# Reading an antibody interface on a winged helix-turn-helix regulator

## The target and its site

The target is a winged helix-turn-helix transcriptional regulator from Cerasicoccus, a member of a family best known for binding DNA. The sequence used here may be only one domain of it.

Target sequence: MEQAARSAPPPITIDPLQEQCGVRAALDVVRGRWKPFIMYELHMRRCRYSELQAAIPQVSAQALTKQLRELEHDGVVKRTVIDDSPVRVVYELTEFGWTLGDILDRLEEWGNDFLKRRNPGHQSQVCE

The site combines two helical stretches with nearby loops. One stretch offers P36, M39, Y40, H43 and M44, a largely hydrophobic patch. The other runs from W98 to K116 and is rich in acids: D102, D105, E108 and E109. Around them lie the basic residues R45, R46 and R88, and a tail from Q123 to E128.

The binder is an antibody Fv, a heavy-chain and a light-chain variable domain. Its residues carry the prefixes H: and L:, numbered sequentially along each chain; unprefixed residues belong to the target.

Starting design: VH: QVQLQQPGAELVKPGASVKLSCKASGYDFTDYRMHWVKQRPGRGLEWIGRIFPANGKTAYNEKFKSKATLTVDKPSSTAYMALSSLTSADSAVYYCARDYLSYNLGMAYWGQGTTLTVSS VL: QAVVTQESALTTSPGETVTLTCRSSTGAVADSGPANWVQEKPDHLFTGLIGGTSIRLPGVPARFSGSLIGDKAALTITGGQTEDEAIYFCALRIGRTVVFGGGTKLTVL

In the starting model, H:Y103 sits on the hydrophobic patch, H:D31 faces K116, H:R33 pairs with E128, and L:D31 pairs with R46 and R88. Structures and outcomes alike are computed, the outcomes from scores of the modelled interface, and nothing here was measured in a laboratory. Each step is compared with the baseline, the best design so far.

## CDR-H1 and CDR-H3 along the acidic helix

Step 1 is H:D31N, in the first heavy-chain loop. It underperforms the baseline in silico by a wide margin, and the starting design stays. H:D31 forms a salt bridge with K116 and a hydrogen bond to S124. With asparagine, the model no longer settles on a reliable pose. Losing the negative charge opposite K116 may contribute, but that alone hardly explains so large a drop.

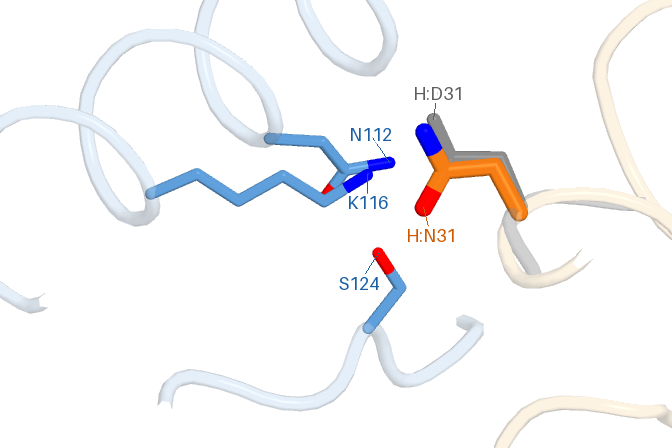
H:D31N laid onto the earlier design's pose, with target residues N112, K116 and S124; the old side chain is gray, the new one orange and the target's residues blue. The close-ups each come from a single predicted structure, whose polar contacts are dashed; a bond that most other predictions lack is treated as absent in the text.

Step 2 is H:T30G + H:L101Q. The modelled interaction gets much weaker, so the baseline is unchanged. H:T30 only grazes K116 and S124, while H:L101, in the third loop, lies against D105 and E109. Neither replacement has a dependable modelled position. Glycine removes a side chain and glutamine trades a greasy one for a polar one; either could matter, and the pair cannot say which.

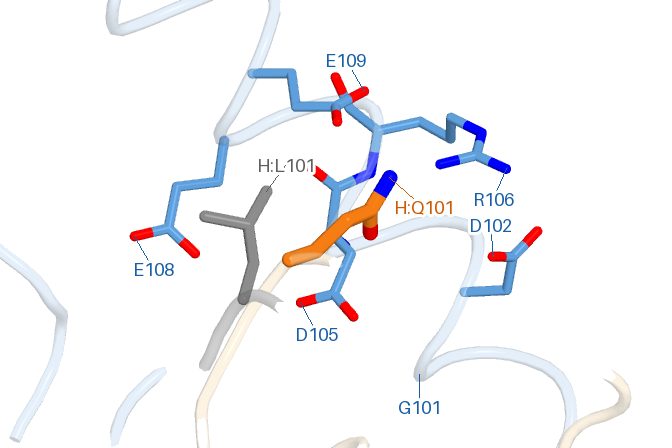
H:L101Q laid onto the earlier design's pose, with target residues G101, D102, D105, R106, E108 and E109.

Step 3 is H:A54G + H:L101G + L:R96K. This trio outperforms the starting design in silico by a large margin and becomes the new baseline. H:G101 keeps only a light touch on D105, H:G54 still brushes Q123 and S124, and L:K96, like the arginine before it, has no steady target contact. The gains appear elsewhere: H:T30 now hydrogen-bonds to K116 and S124, and H:Y100 to D102. Smaller residues may let neighboring loops sit better, though the trio does not show which change matters.

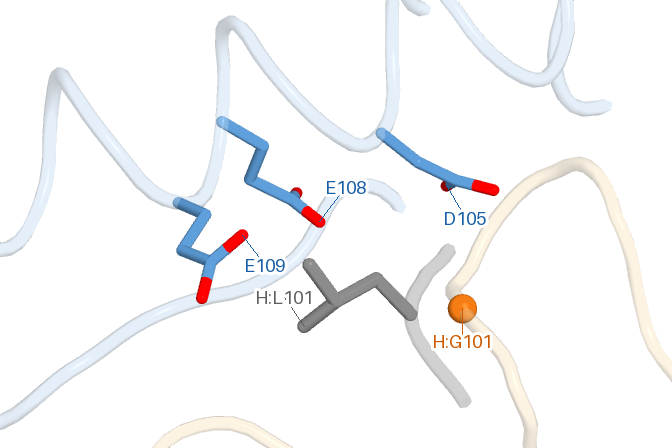
H:L101G, with target residues D105, E108 and E109.

## The E128 contact and the W98 side

Step 4 is H:R33K. It performs about the same as the baseline in silico, and the arginine stays. Both side chains form a salt bridge with E128. The likely reason is simple: each brings the positive charge that this acid can pair with.

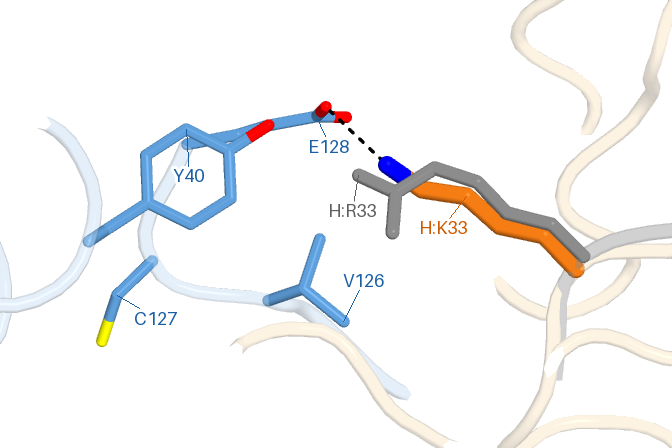
H:R33K, with target residues Y40, V126, C127 and E128.

Step 5 is H:Y100H + L:G52D. The pair falls far below the baseline in silico and is not kept. H:Y100 hydrogen-bonds to D102 and R106, whereas L:G52 merely skims W98. Neither new side chain can be placed with confidence. Histidine is a smaller ring than tyrosine, and aspartate brings a charge beside an aromatic residue; both are possible causes, and they are not separated here.

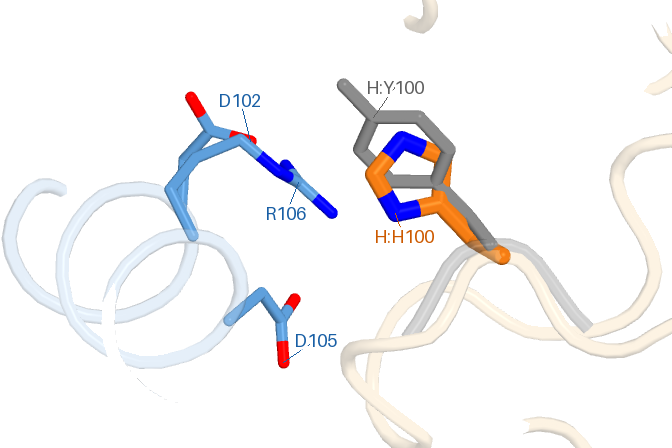
H:Y100H laid onto the earlier design's pose, with target residues D102, D105 and R106.

Step 6 is H:G101Y + L:D31A + L:G33D. The modelled interaction gets weaker, and the baseline holds. H:Y101 gains a contact with D105, but L:A31 gives up the salt bridges to R46 and R88 and rests against W98 instead. L:D33 has no steady contact, where glycine had lightly touched M44 and R45. The whole pose shifts: H:D28 now lies against K116, H:K57 against E128 and L:S32 against W98, while H:T30 loses its hydrogen bonds to K116 and S124, and H:Y32 its bond to E109. Removing an acid that faces two arginines is a plausible part of the cost.

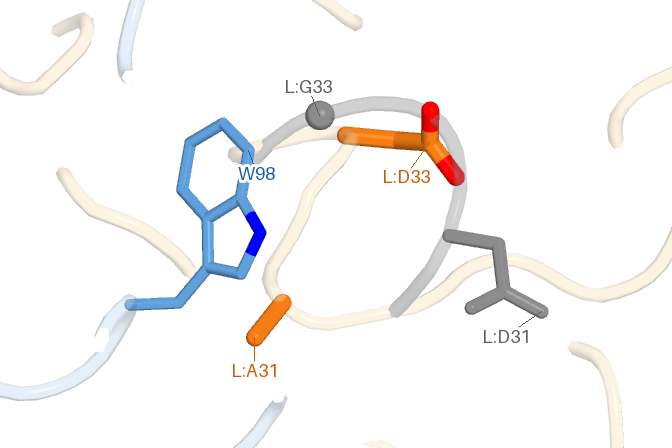
L:D31A and L:G33D, with the old binder laid onto the new pose and target residue W98 drawn.

## Three heavy-chain loops over E109, S124 and D102

Step 7 is H:Y32E + H:N55H + H:G101Y. It underperforms by a wide margin in silico, leaving the baseline in place. Before the change, H:Y32 hydrogen-bonds to E109, H:N55 brushes S124 and Q125, and H:G101 lightly meets D105. Afterward, none of the three has a trustworthy modelled position. Glutamate at H:32 would put a negative charge near the acid E109, which probably hurts, but the other two changes may share the blame.

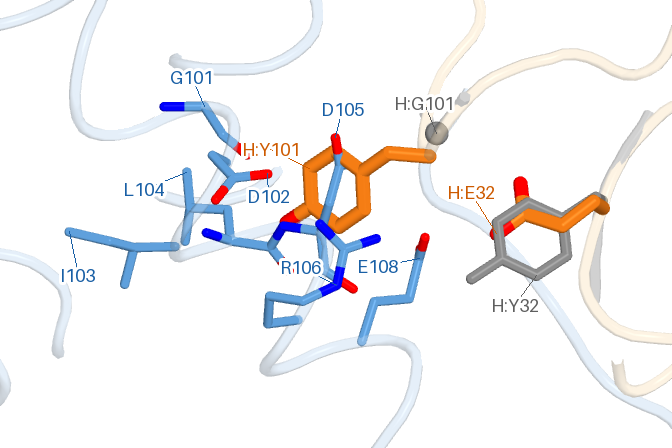
H:G101Y and H:Y32E laid onto the earlier design's pose, with target residues G101, D102, I103, L104, D105, R106 and E108.

Step 8 is H:G54R + H:Y100F + L:A30Q. The predicted interaction becomes much weaker, and none of the three is carried forward. L:Q30 keeps its backbone hydrogen bond and its contact with R46. H:R54 makes only loose contact with N112, S124 and V126. H:F100 lies against D102 but loses the hydrogen bonds to D102 and R106, and H:T30 and H:D31 also lose theirs to K116 and S124. Phenylalanine lacks tyrosine's hydroxyl, a likely handicap beside polar residues, although the drop cannot be pinned on it alone.

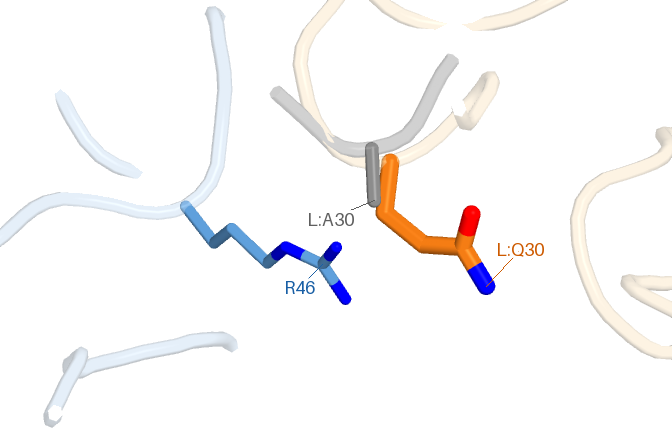
L:A30Q, with target residue R46.

## The K116 and S124 edge

Step 9 is H:D31N + L:P34V. The pair outperforms the baseline in silico, and both substitutions are carried forward. H:N31 gives up the salt bridge with K116, keeps a hydrogen bond to S124 and adds one to D113. L:V34 still rests on M44, as proline did. H:Y32 now also lies against E109 and L:T53 against W98, while L:D31 loses its packing against R46. Neutral asparagine can hydrogen-bond to an acid that would repel aspartate, which may help here. The same H:31 change fared badly in step 1, but there it stood alone in the starting design, so its value seems to depend on its surroundings.

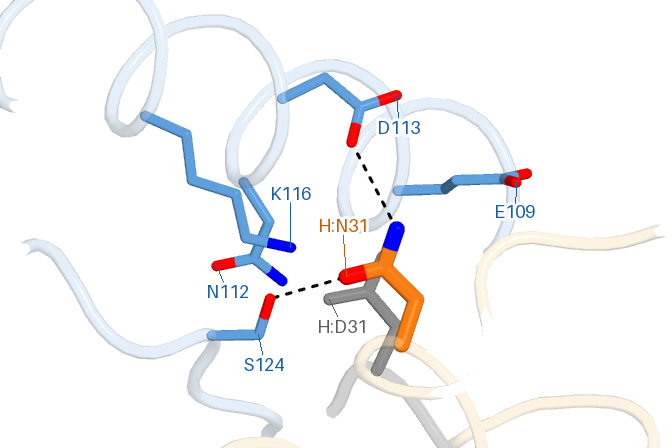
H:D31N, with target residues E109, N112, D113, K116 and S124.

Step 10 is H:G54Q + H:N55S, in the second heavy-chain loop. It scores below the baseline in silico, so glycine and asparagine remain. H:Q54 gains a side-chain hydrogen bond to the backbone of S124 and lies against that residue. Yet H:S55 loses the hydrogen bond to Q125, H:N31 loses its bond to S124, and H:F52 loses contact with S124 and Q125. The bulkier glutamine may disturb its neighbors, and the shorter serine may not reach Q125.

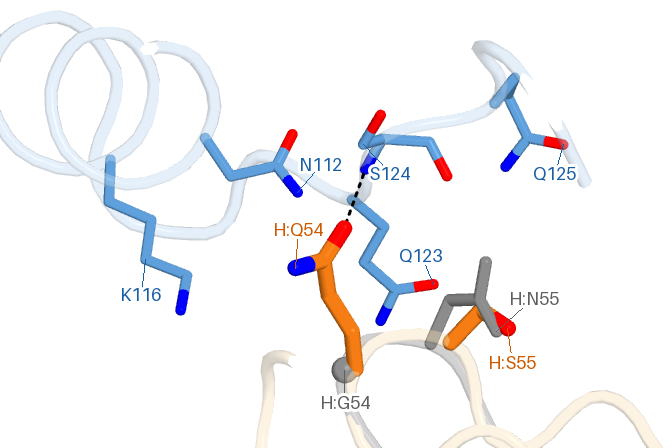
H:G54Q and H:N55S, with target residues N112, K116, Q123, S124 and Q125.

## The light-chain rim and H:54

Step 11 is L:G95R, in the third light-chain loop. In silico it is on a par with the baseline, and glycine is retained. Glycine has no steady contact here; arginine forms a salt bridge with E41 but also places its positive charge near R45. Attraction and repulsion may roughly cancel.

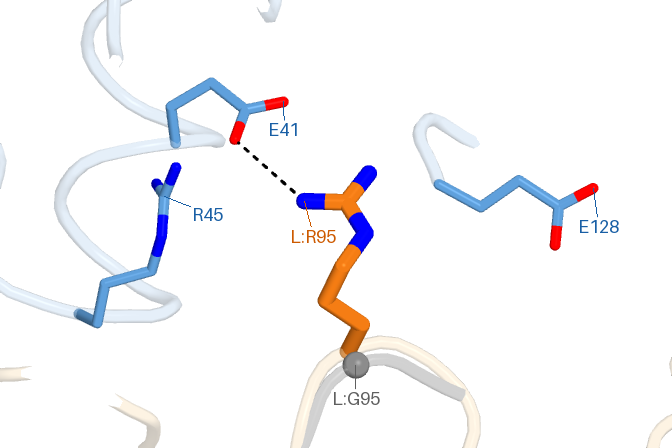
L:G95R, with target residues E41, R45 and E128.

Step 12 is H:G54A + L:A28P + L:K96R. The trio underperforms heavily in silico, and the baseline stands. H:A54 now rests against S124, while L:P28 and L:R96 make the same faint contacts as before, with R46 and E128. H:Y32 loses its packing against E109 and H:N55 its hydrogen bond to Q125. L:D31 also moves out of the unfavorable range of D84, which should help if anything. These contacts do not account for the size of the drop.

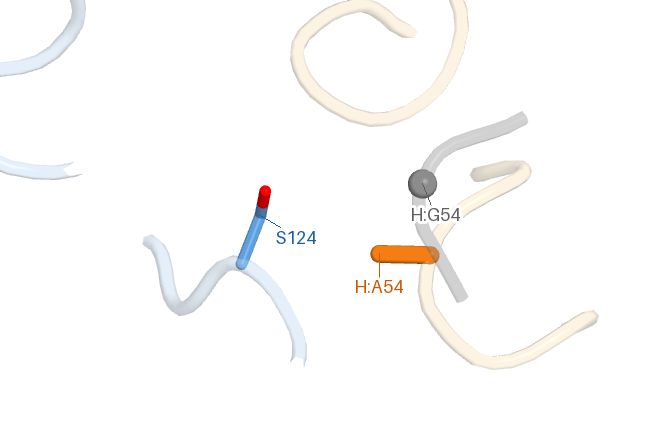
H:G54A, with target residue S124.

## The hydrophobic patch, the arginine pair and D102

Step 13 is H:Y103S + L:A28Y. The modelled interaction gets much weaker, and neither change is kept. H:Y103 lies across M39, Y40, H43, G101, L104 and C127, and its side chain hydrogen-bonds to the backbone of P36. H:S103 keeps the backbone hydrogen bond to D105 and adds a side-chain one, but loses everything else. L:Y28 only skims R46, I82, D84 and R88. Serine is probably too small and polar to replace a large aromatic ring on this patch.

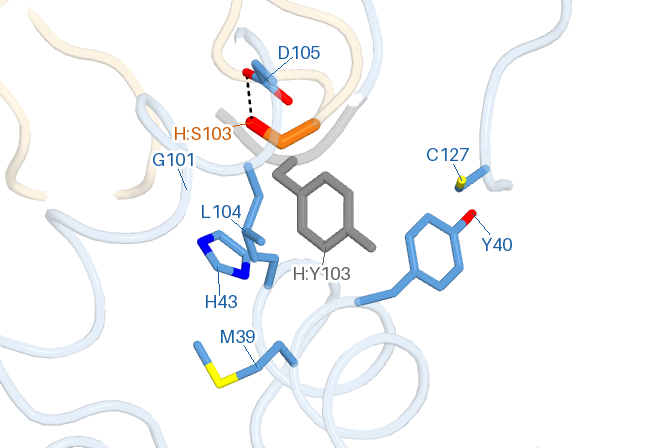
H:Y103S, with target residues M39, Y40, H43, G101, L104, D105 and C127.

Step 14 is L:D31E + L:V34I. It falls far short of the baseline in silico, so aspartate and valine stay. L:E31 keeps the salt bridges to R46 and R88, but L:I34 has only a slight touch on H43 and M44, and L:T53 loses W98. Both new side chains are larger, and the space may not suit them; the contacts explain the result only in part.

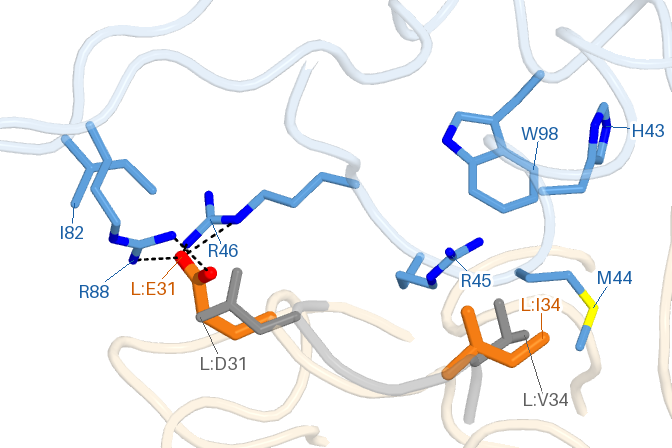
L:D31E and L:V34I, with target residues H43, M44, R45, R46, I82, R88 and W98.

Step 15 is H:Y100K. It outperforms the baseline in silico and replaces it. Tyrosine's hydrogen bond and packing with D102 give way to a salt bridge, and the backbone hydrogen bond to R106 disappears. H:N31 gains a hydrogen bond to N112 and H:R33 one to Y40. In exchange, H:D28 swaps its salt bridge with K116 for an uncomfortable place near E109, and L:T53 loses W98. Lysine's positive charge suits the acid D102, which plausibly outweighs these losses.

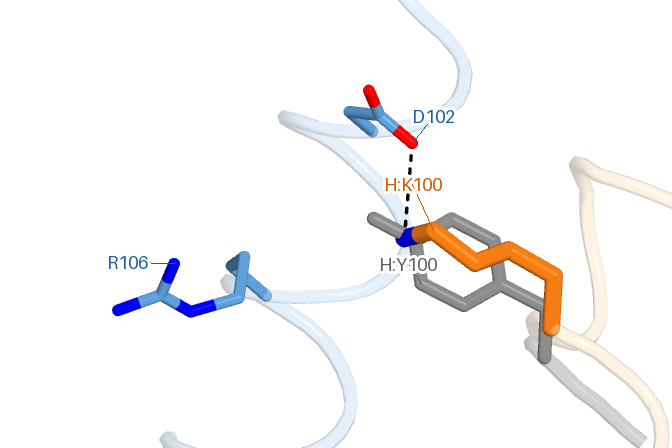
H:Y100K, with target residues D102 and R106.

## The finished interface

The design from step 15 is the overall best, predicted to be far better than the start. It carries H:D31N, H:A54G, H:Y100K, H:L101G, L:P34V and L:R96K.

Final design: VH: QVQLQQPGAELVKPGASVKLSCKASGYDFTNYRMHWVKQRPGRGLEWIGRIFPGNGKTAYNEKFKSKATLTVDKPSSTAYMALSSLTSADSAVYYCARDKGSYNLGMAYWGQGTTLTVSS VL: QAVVTQESALTTSPGETVTLTCRSSTGAVADSGVANWVQEKPDHLFTGLIGGTSIRLPGVPARFSGSLIGDKAALTITGGQTEDEAIYFCALRIGKTVVFGGGTKLTVL

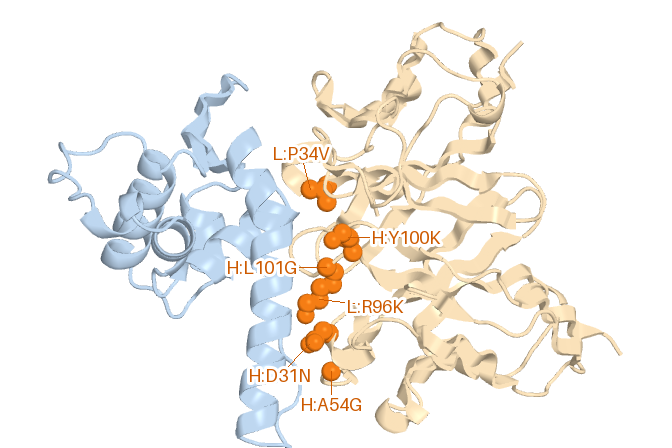
The whole final complex, with the target pale blue, the binder pale orange and the side chains that differ from the start shown as orange spheres.

## What this target wants from a binder

The predictions favor a large aromatic at H:103, where tyrosine covers the hydrophobic patch between M39 and L104; serine was tried only alongside another change, but it gave up nearly all of that contact. They favor positive charge facing the target's acids. Lysine at H:100 is the clearest case, since it was tested alone against tyrosine, while histidine and phenylalanine appeared only in weaker combinations. At H:33, arginine and lysine serve E128 about equally well.

On the light chain, the predictions favor a short acid at L:31 facing R46 and R88: alanine and glutamate both came in losing sets. Valine at L:34 belongs to the best design, and isoleucine to a losing pair.

Glycine looks preferable at H:54 and H:101. Alanine, glutamine and arginine at H:54, and glutamine and tyrosine at H:101, all appeared in weaker designs, though always with other changes. Tyrosine at H:32 and asparagine at H:55 also look worth keeping, with the same reservation. Asparagine at H:31 depends on context, having failed in the starting design and succeeded later beside L:P34V.

What to avoid, on this evidence, is an acid near E109, bulk where glycine sits close to the target, and the loss of the aromatic at H:103. H:D28, left near E109 in the final model, is an untested position that this reasoning marks for attention.